The target is a lysozyme inhibitor LprI N-terminal domain-containing protein from Aeromonas, possibly just one domain of it. The site is mostly helical, with hydrophobic side chains set among charged ones.

Target: MVFTLLFSLHANAAFSAKESKELALINSQHEAKLIDAEKSFSNSVKEAIDNDPDKKDTILTLKKSWDEFIKAKCDLEVFESKGTDAETAELSNCLVNEYTNAEKYFEHILP

Starting binder, a 113-residue nanobody: EVQLVESGGGVVQPGGSLRLSCVASRIILRLYAMAWYRQTPGNQRDWLATISRTGDTDYADSVKGRFTVSRDNAKNTVYLQMNSLRPEDTALYYCRDERGDYWGQGTLVTVSS

Predicted starting complex, target first:
Amino acid sequence: MVFTLLFSLHANAAFSAKESKELALINSQHEAKLIDAEKSFSNSVKEAIDNDPDKKDTILTLKKSWDEFIKAKCDLEVFESKGTDAETAELSNCLVNEYTNAEKYFEHILP
Amino acid sequence: EVQLVESGGGVVQPGGSLRLSCVASRIILRLYAMAWYRQTPGNQRDWLATISRTGDTDYADSVKGRFTVSRDNAKNTVYLQMNSLRPEDTALYYCRDERGDYWGQGTLVTVSS
């Protein structure tokens, strides 16, 4: 019993540590992509406002609506993966894709 | 396994302030909305505040103007700043992500003279 408990504790700790490192690396990569996509989107909104300051309030209302749309759409797309190992990657990918599309729209409305 | 650990509770006099923290592990908080709840003995958990993934906030009427929720995604942490505390704020306080799968042990706030 003592021998088994010591073996089990060491095996679990070593296996857990390796799994935690791999998960942290994967999550870090997904998070970095999302941070970049959100920055690019925020910059495109800022450029749209700078180009036409009189439209600032309308542009910010549209941005807020777009954030809400992205959340709703991505919640639907990952509905079946919630609580699974796939959730983080699928949600991150959906958000990145949607912010990239939103950035393209704001670029399109510039002269 | 996802864990949310609340801290910062304690005993404070009426009119005082406390700042609660909620530190997450094995989940990226940046992906989720977060909320604070509280519970008194014999009652259901009451929603207090929500902060969206993008930082928009909403509050229960009972705490609006006195409590402020904030997040620091780089630290995987959500905060509840509680000001102008009243005896009726005495409760066990919990944070939760929007998935709602877990309740931790919470952090106790006691407001008494």

Numbering runs sequentially along each chain, not by an antibody scheme. All structures and binding effects here are computed and would need confirming by experiment. Every mutation is in the binder.

The first mutant is R99H, in CDR3, where arginine forms a salt bridge with target Glu87. Predicted call: worse than the starting design. No reliable pose emerges, possibly because the shorter, mostly neutral histidine cannot replace that charge pair in this setting.

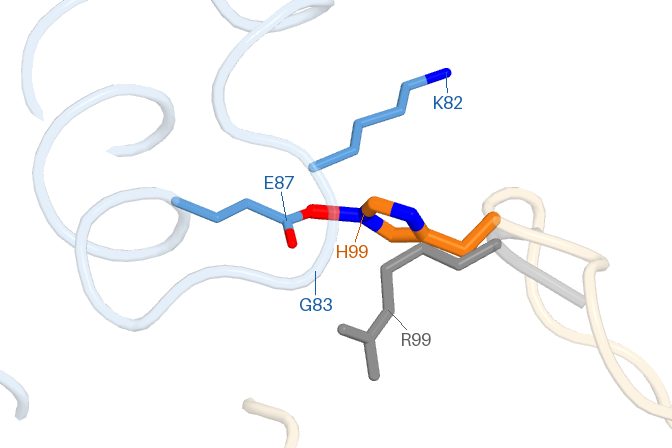
R99H near target Lys82, Gly83 and Glu87, with the old side chain gray, the new one orange and target residues blue. Each close-up shows one of several predicted models, with close polar atoms joined by dashes; the text counts only contacts that most of the models share.

L31A changes a CDR1 leucine resting on target Thr88 and Leu91. This mutant should bind more avidly than the starting design, and it becomes the running best. Alanine keeps only the Leu91 contact, and binder Tyr32 loses its hydrogen bond to target Glu87. However, binder Arg26 now reaches target Phe15 and Leu23 and pairs with Asp85. Less bulk may let the loop settle against the target.

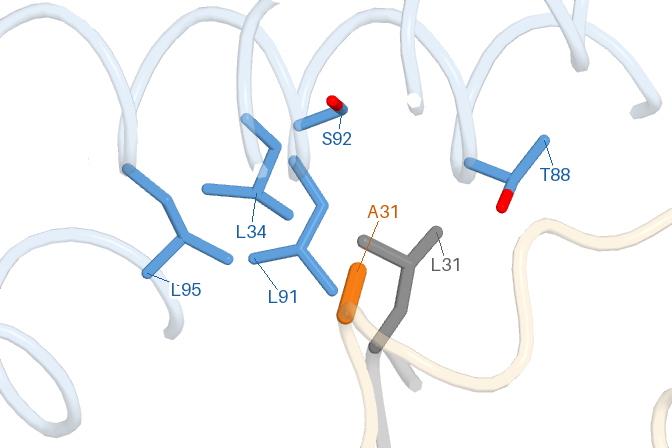
L31A with target Thr88, Leu91 and Leu95.

R53Y replaces a CDR2 arginine that pairs with target Glu38, lies against Leu95 and Tyr99, and hydrogen-bonds to Tyr99. Computationally, it binds comparably to the running best, and it is not kept. Tyrosine preserves the Leu95 and Tyr99 interactions, packs against Lys71 and hydrogen-bonds to the Asp67 backbone. These additions plausibly offset the lost salt bridge.

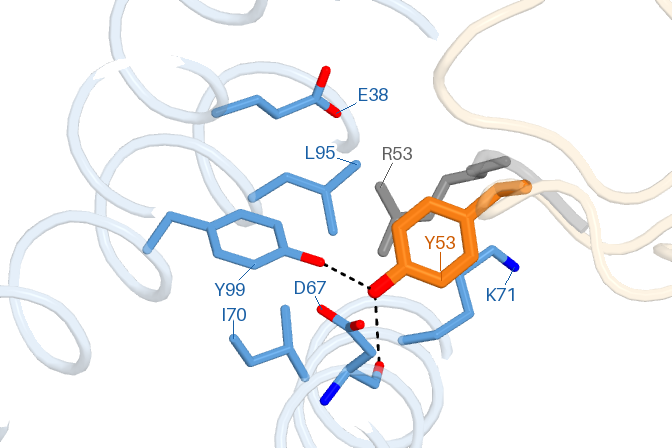
R53Y with target Glu38, Asp67, Lys71, Leu95 and Tyr99.

Y32L removes a CDR1 tyrosine that hydrogen-bonds to target Thr88 and packs against Thr88 and Leu91. It is expected to weaken the complex greatly. The mutant has no dependable pose, suggesting that leucine cannot stand in for the ring and its hydroxyl.

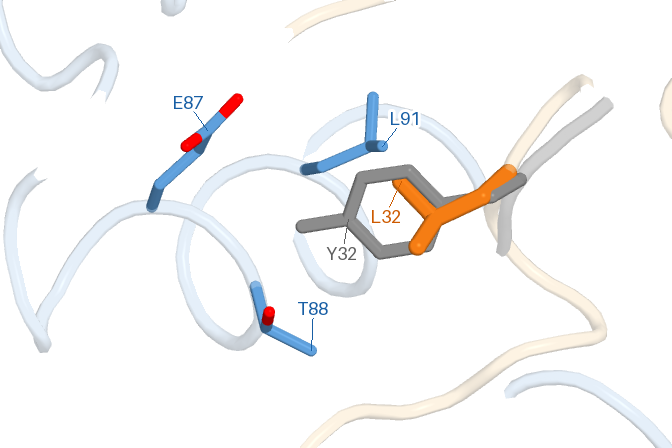
Y32L with target Glu87, Thr88 and Leu91.

R30K alters a CDR1 arginine that bridges target Glu31 and Glu38 while lying along Leu34 and Ile35. The predicted change in binding is a large decrease. No convincing complex forms despite the retained charge. Lysine probably lacks the reach and the broad guanidinium group needed to engage both glutamates.

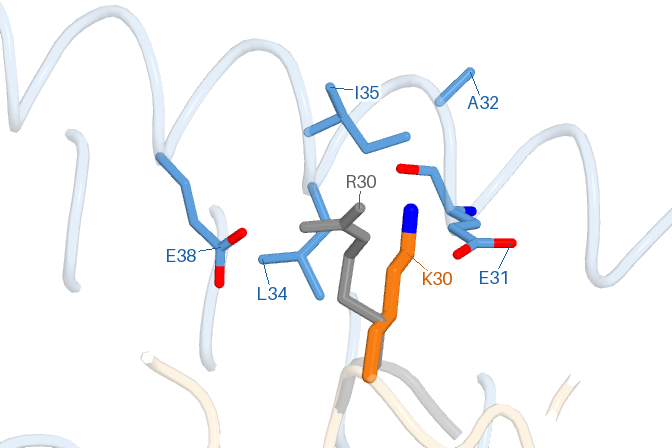
R30K overlaid on the earlier design's pose, near target Glu31, Leu34, Ile35 and Glu38.

E98D shortens a CDR3 glutamate paired with target Lys71. The computed binding call is improved, making L31A+E98D the running best. Aspartate keeps the salt bridge, and binder Tyr32 regains its hydrogen bond to target Glu87, although binder Arg26 loses target Asp85. The shorter side chain may hold the same charge pair with less flexibility.

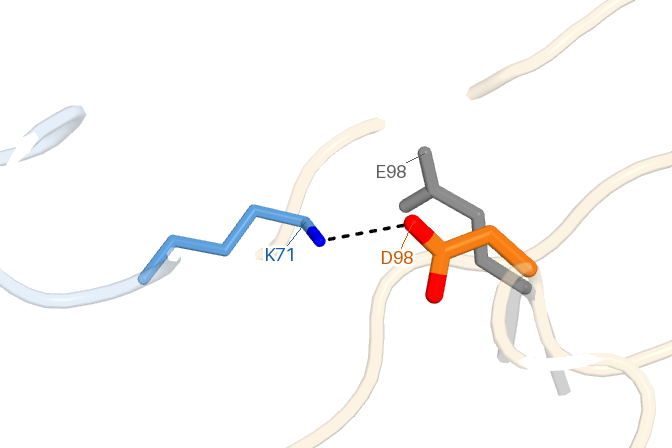
E98D with target Lys71.

I28H changes a CDR1 isoleucine that touches target Asn27, Glu31 and Thr88 and hydrogen-bonds to Thr88 through its backbone. Predicted call: much worse. The binder cannot be placed with confidence; a flat, polar ring may fit poorly where a compact aliphatic group sat.

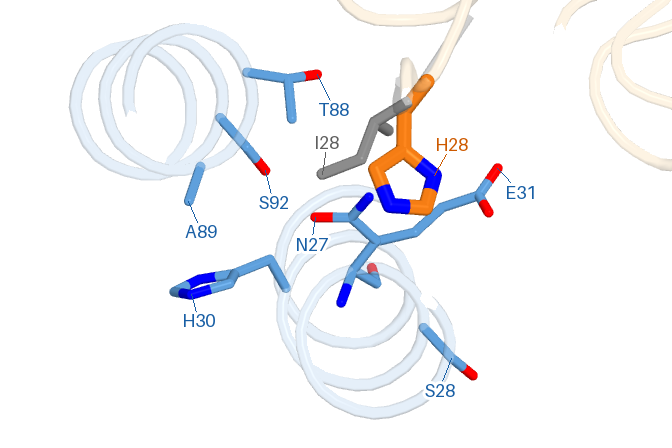
I28H overlaid on the earlier design's pose, near target Asn27, Glu31 and Thr88.

A31F enlarges the alanine that touches target Leu91. This binder should bind far less avidly than the running best. Phenylalanine reaches widely, to target His30, Glu31, Leu34, Thr88, Leu91, Ser92 and Leu95, but the pose shifts. Binder Arg26 loses target Leu23, Ile27 loses Thr88, and Ile28 loses its backbone hydrogen bond. The ring seems to win its contacts by displacing the rest of CDR1.

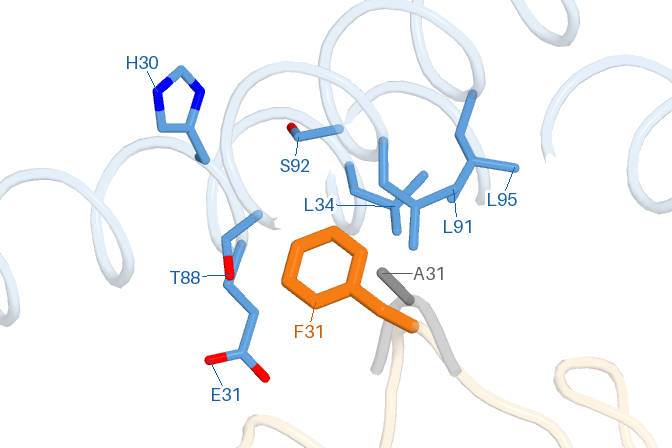
A31F with target His30, Leu34, Thr88, Leu91 and Leu95.

Y32L is now made on the L31A+E98D background, where tyrosine hydrogen-bonds to target Glu87 and Thr88 and packs against both and Leu91. Computationally, it compares unfavorably with the running best. This time there is a pose, with leucine touching only Thr88. Small packing gains elsewhere apparently cannot repay the lost hydrogen bonds and Leu91 contact.

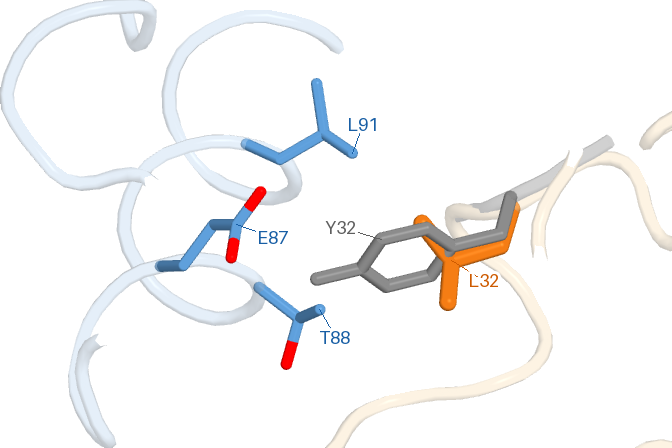
Y32L with target Glu87, Thr88 and Leu91.

I28M puts an unbranched chain in place of the isoleucine lying against target Asn27, Glu31 and Thr88. It is expected to weaken the complex sharply. Methionine trades Asn27 for His30 and Ser92, the backbone hydrogen bond disappears, and binder Ile27 leaves target Thr88. Hydrophobicity alone appears insufficient here.

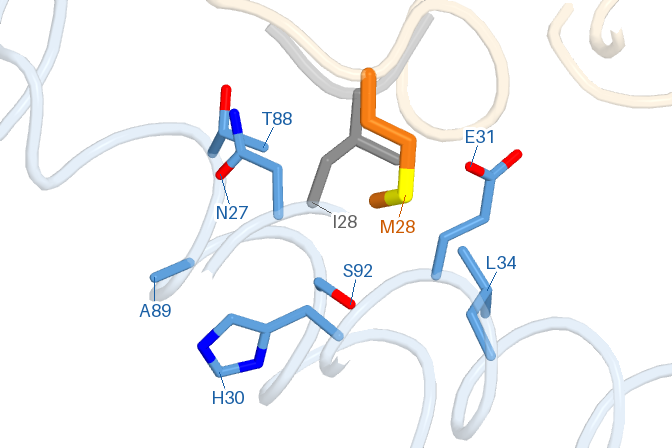
I28M with target Asn27, His30, Glu31, Thr88 and Ser92.

I28L swaps that isoleucine, with the same contacts, for its isomer. Predicted binding shows a large decrease. Leucine keeps Glu31, Thr88 and the backbone hydrogen bond, exchanging only Asn27 for His30. The contacts hardly explain so large a loss, though isoleucine's branch next to the backbone, absent from all three replacements, may shape the loop.

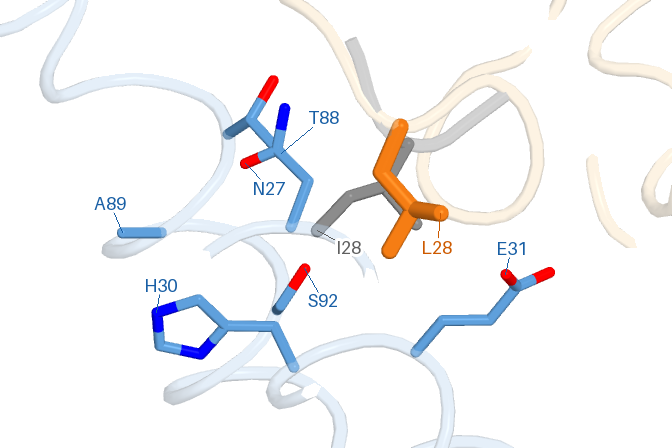
I28L with target Asn27, His30, Glu31 and Thr88.

R30F puts an aromatic ring where arginine pairs with target Glu31 and Glu38 and covers Leu34 and Ile35. The computed call is greatly weakened binding. No trustworthy pose results. Phenylalanine might suit the hydrophobic pair, but offers nothing polar to the flanking glutamates.

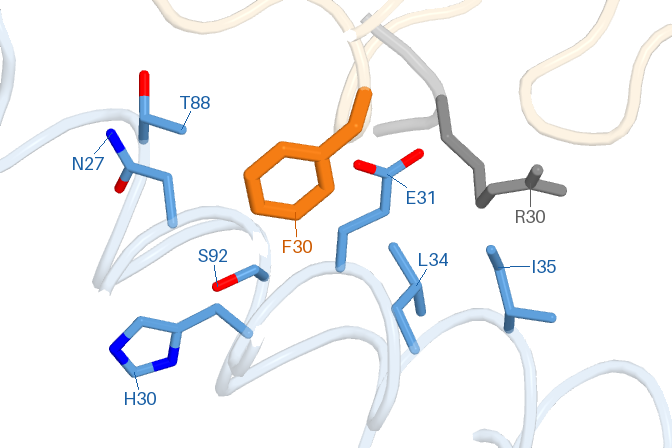
R30F with target Glu31, Leu34 and Ile35.

D98S removes the carboxylate paired with target Lys71. Predicted call: much worse. The mutant finds no settled position on the target. Since both aspartate and glutamate support a complex, the negative charge is probably what serine lacks.

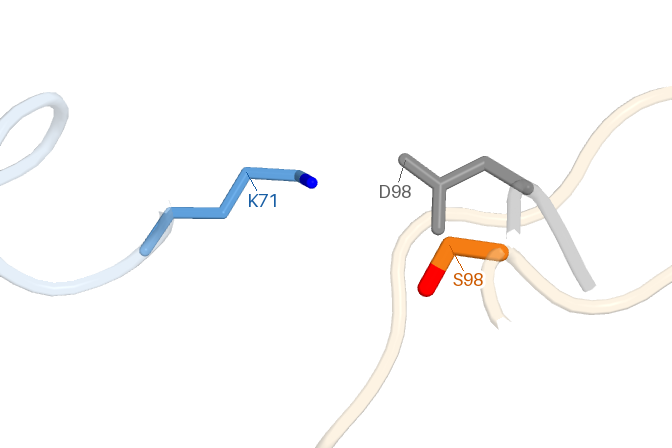
D98S overlaid on the earlier design's pose, near target Lys71.

R30D reverses the charge of the arginine spanning target Glu31 and Glu38. This mutant should bind far less avidly than the running best. Its placement is unresolved, as might follow from setting a short acid between two other acids.

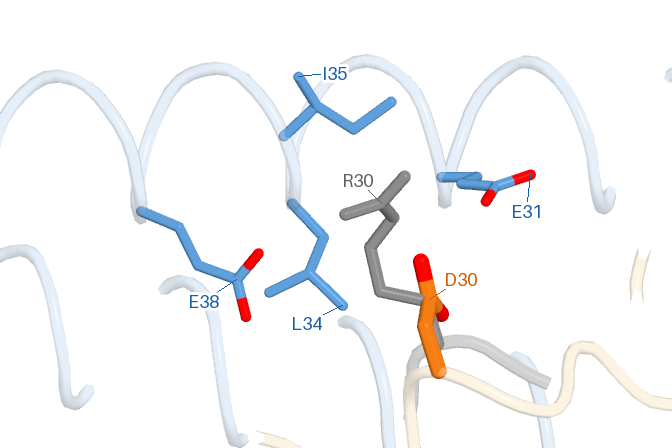
R30D overlaid on the earlier design's pose, near target Glu31, Leu34, Ile35 and Glu38.

R30H exchanges the same arginine, with its two salt bridges and its packing on target Leu34 and Ile35, for histidine. Computationally, it binds less well than the running best. Histidine touches Glu31, Leu34 and Glu38 and hydrogen-bonds to Glu38, but loses Ile35 and both salt bridges. Combining a flat face with a hydrogen-bond donor, as arginine does, may explain why it suffers less than the other replacements.

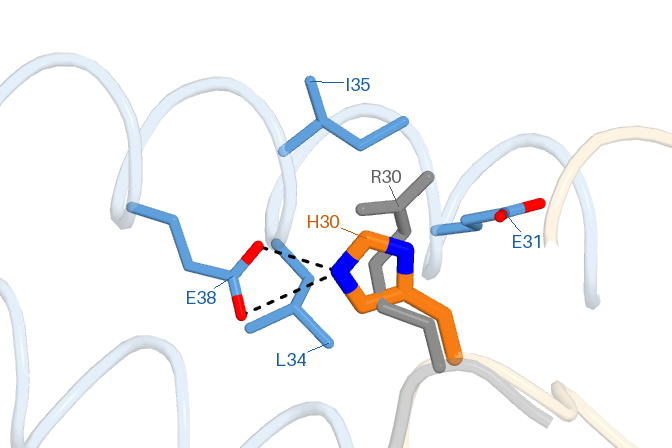
R30H with target Glu31, Leu34, Ile35 and Glu38.

Y32M replaces the tyrosine that hydrogen-bonds to target Glu87 and Thr88 and rests on Leu91. It is expected to weaken the complex severely. Methionine merely grazes Leu91, and binder Ile27 loses target Thr88. As with leucine, the missing ring and hydroxyl are the likely cause.

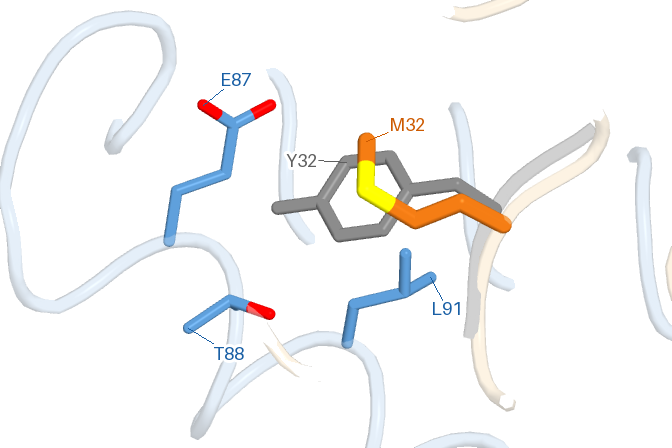
Y32M with target Glu87, Thr88 and Leu91.

R99H is made on L31A+E98D, where arginine pairs with both target Asp75 and Glu87 and hydrogen-bonds to Lys82 through the backbone. The predicted change in binding is an increase, and L31A+E98D+R99H becomes the running best. Histidine hydrogen-bonds to both acids and packs against them and Lys82. Binder Arg26 recovers its salt bridge to target Asp85, although Asp98 comes close to the like-charged target Asp75. This mutation hurt the starting design, so the intervening mutations presumably position CDR3 to accept it; their separate roles are not isolated.

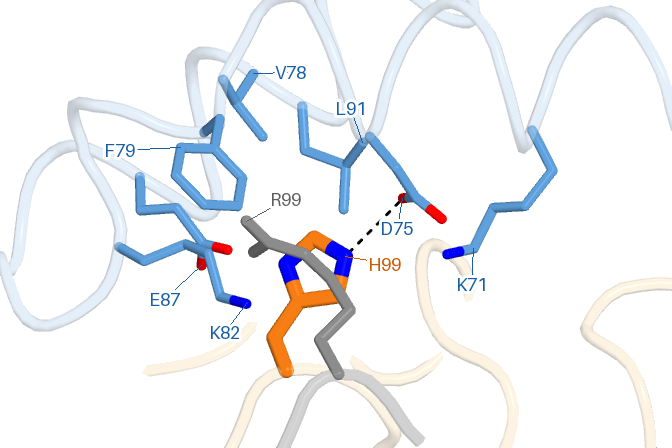
R99H with target Asp75, Lys82 and Glu87.

R53K changes the arginine that pairs with target Glu38, lies against Lys71 and Leu95, and hydrogen-bonds to Tyr99. The computed call is greatly weakened binding. No credible pose is found. Given that tyrosine was tolerated on an earlier background, a flat group able to pack and hydrogen-bond may matter more here than positive charge.

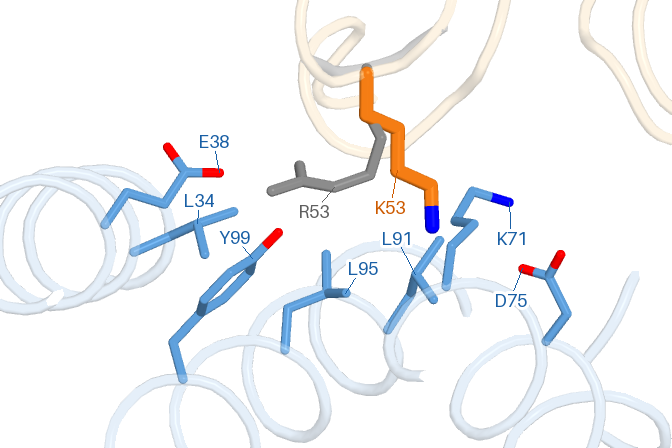
R53K overlaid on the earlier design's pose, near target Glu38, Lys71, Leu95 and Tyr99.

The best design overall is L31A+E98D+R99H, predicted to bind far better than the starting nanobody, with a confidently modelled interface.

Final binder: EVQLVESGGGVVQPGGSLRLSCVASRIILRAYAMAWYRQTPGNQRDWLATISRTGDTDYADSVKGRFTVSRDNAKNTVYLQMNSLRPEDTALYYCRDDHGDYWGQGTLVTVSS

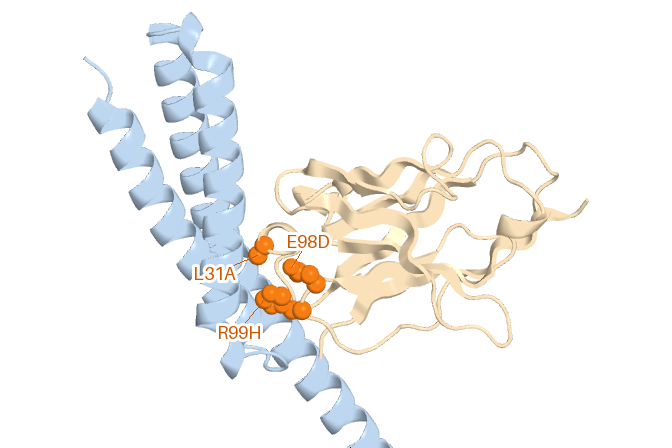
The whole final complex, with the target pale blue, the binder pale orange and side chains that differ from the start as orange spheres.

Against this target, the predictions favor a closely fitted CDR1. That means isoleucine at binder position 28 against target Asn27, Glu31 and Thr88, arginine at 30 spanning Glu31 and Glu38, a small residue at 31 over Leu91, and tyrosine at 32 bonding to Glu87 and Thr88. In CDR2, position 53 suits arginine or tyrosine, each able to pack on target Leu95 and hydrogen-bond to Tyr99. In CDR3, position 98 needs an acid for target Lys71, preferably aspartate. Histidine at 99 is favored between target Asp75 and Glu87, but only in the design already carrying Ala31 and Asp98.

The predictions argue against bulk at 31, aliphatic replacements at 32 and removing the charge at 98. They also disfavor seemingly conservative swaps, namely leucine at 28 and lysine at 30 or 53, where side-chain shape appears to matter beyond hydrophobicity or charge.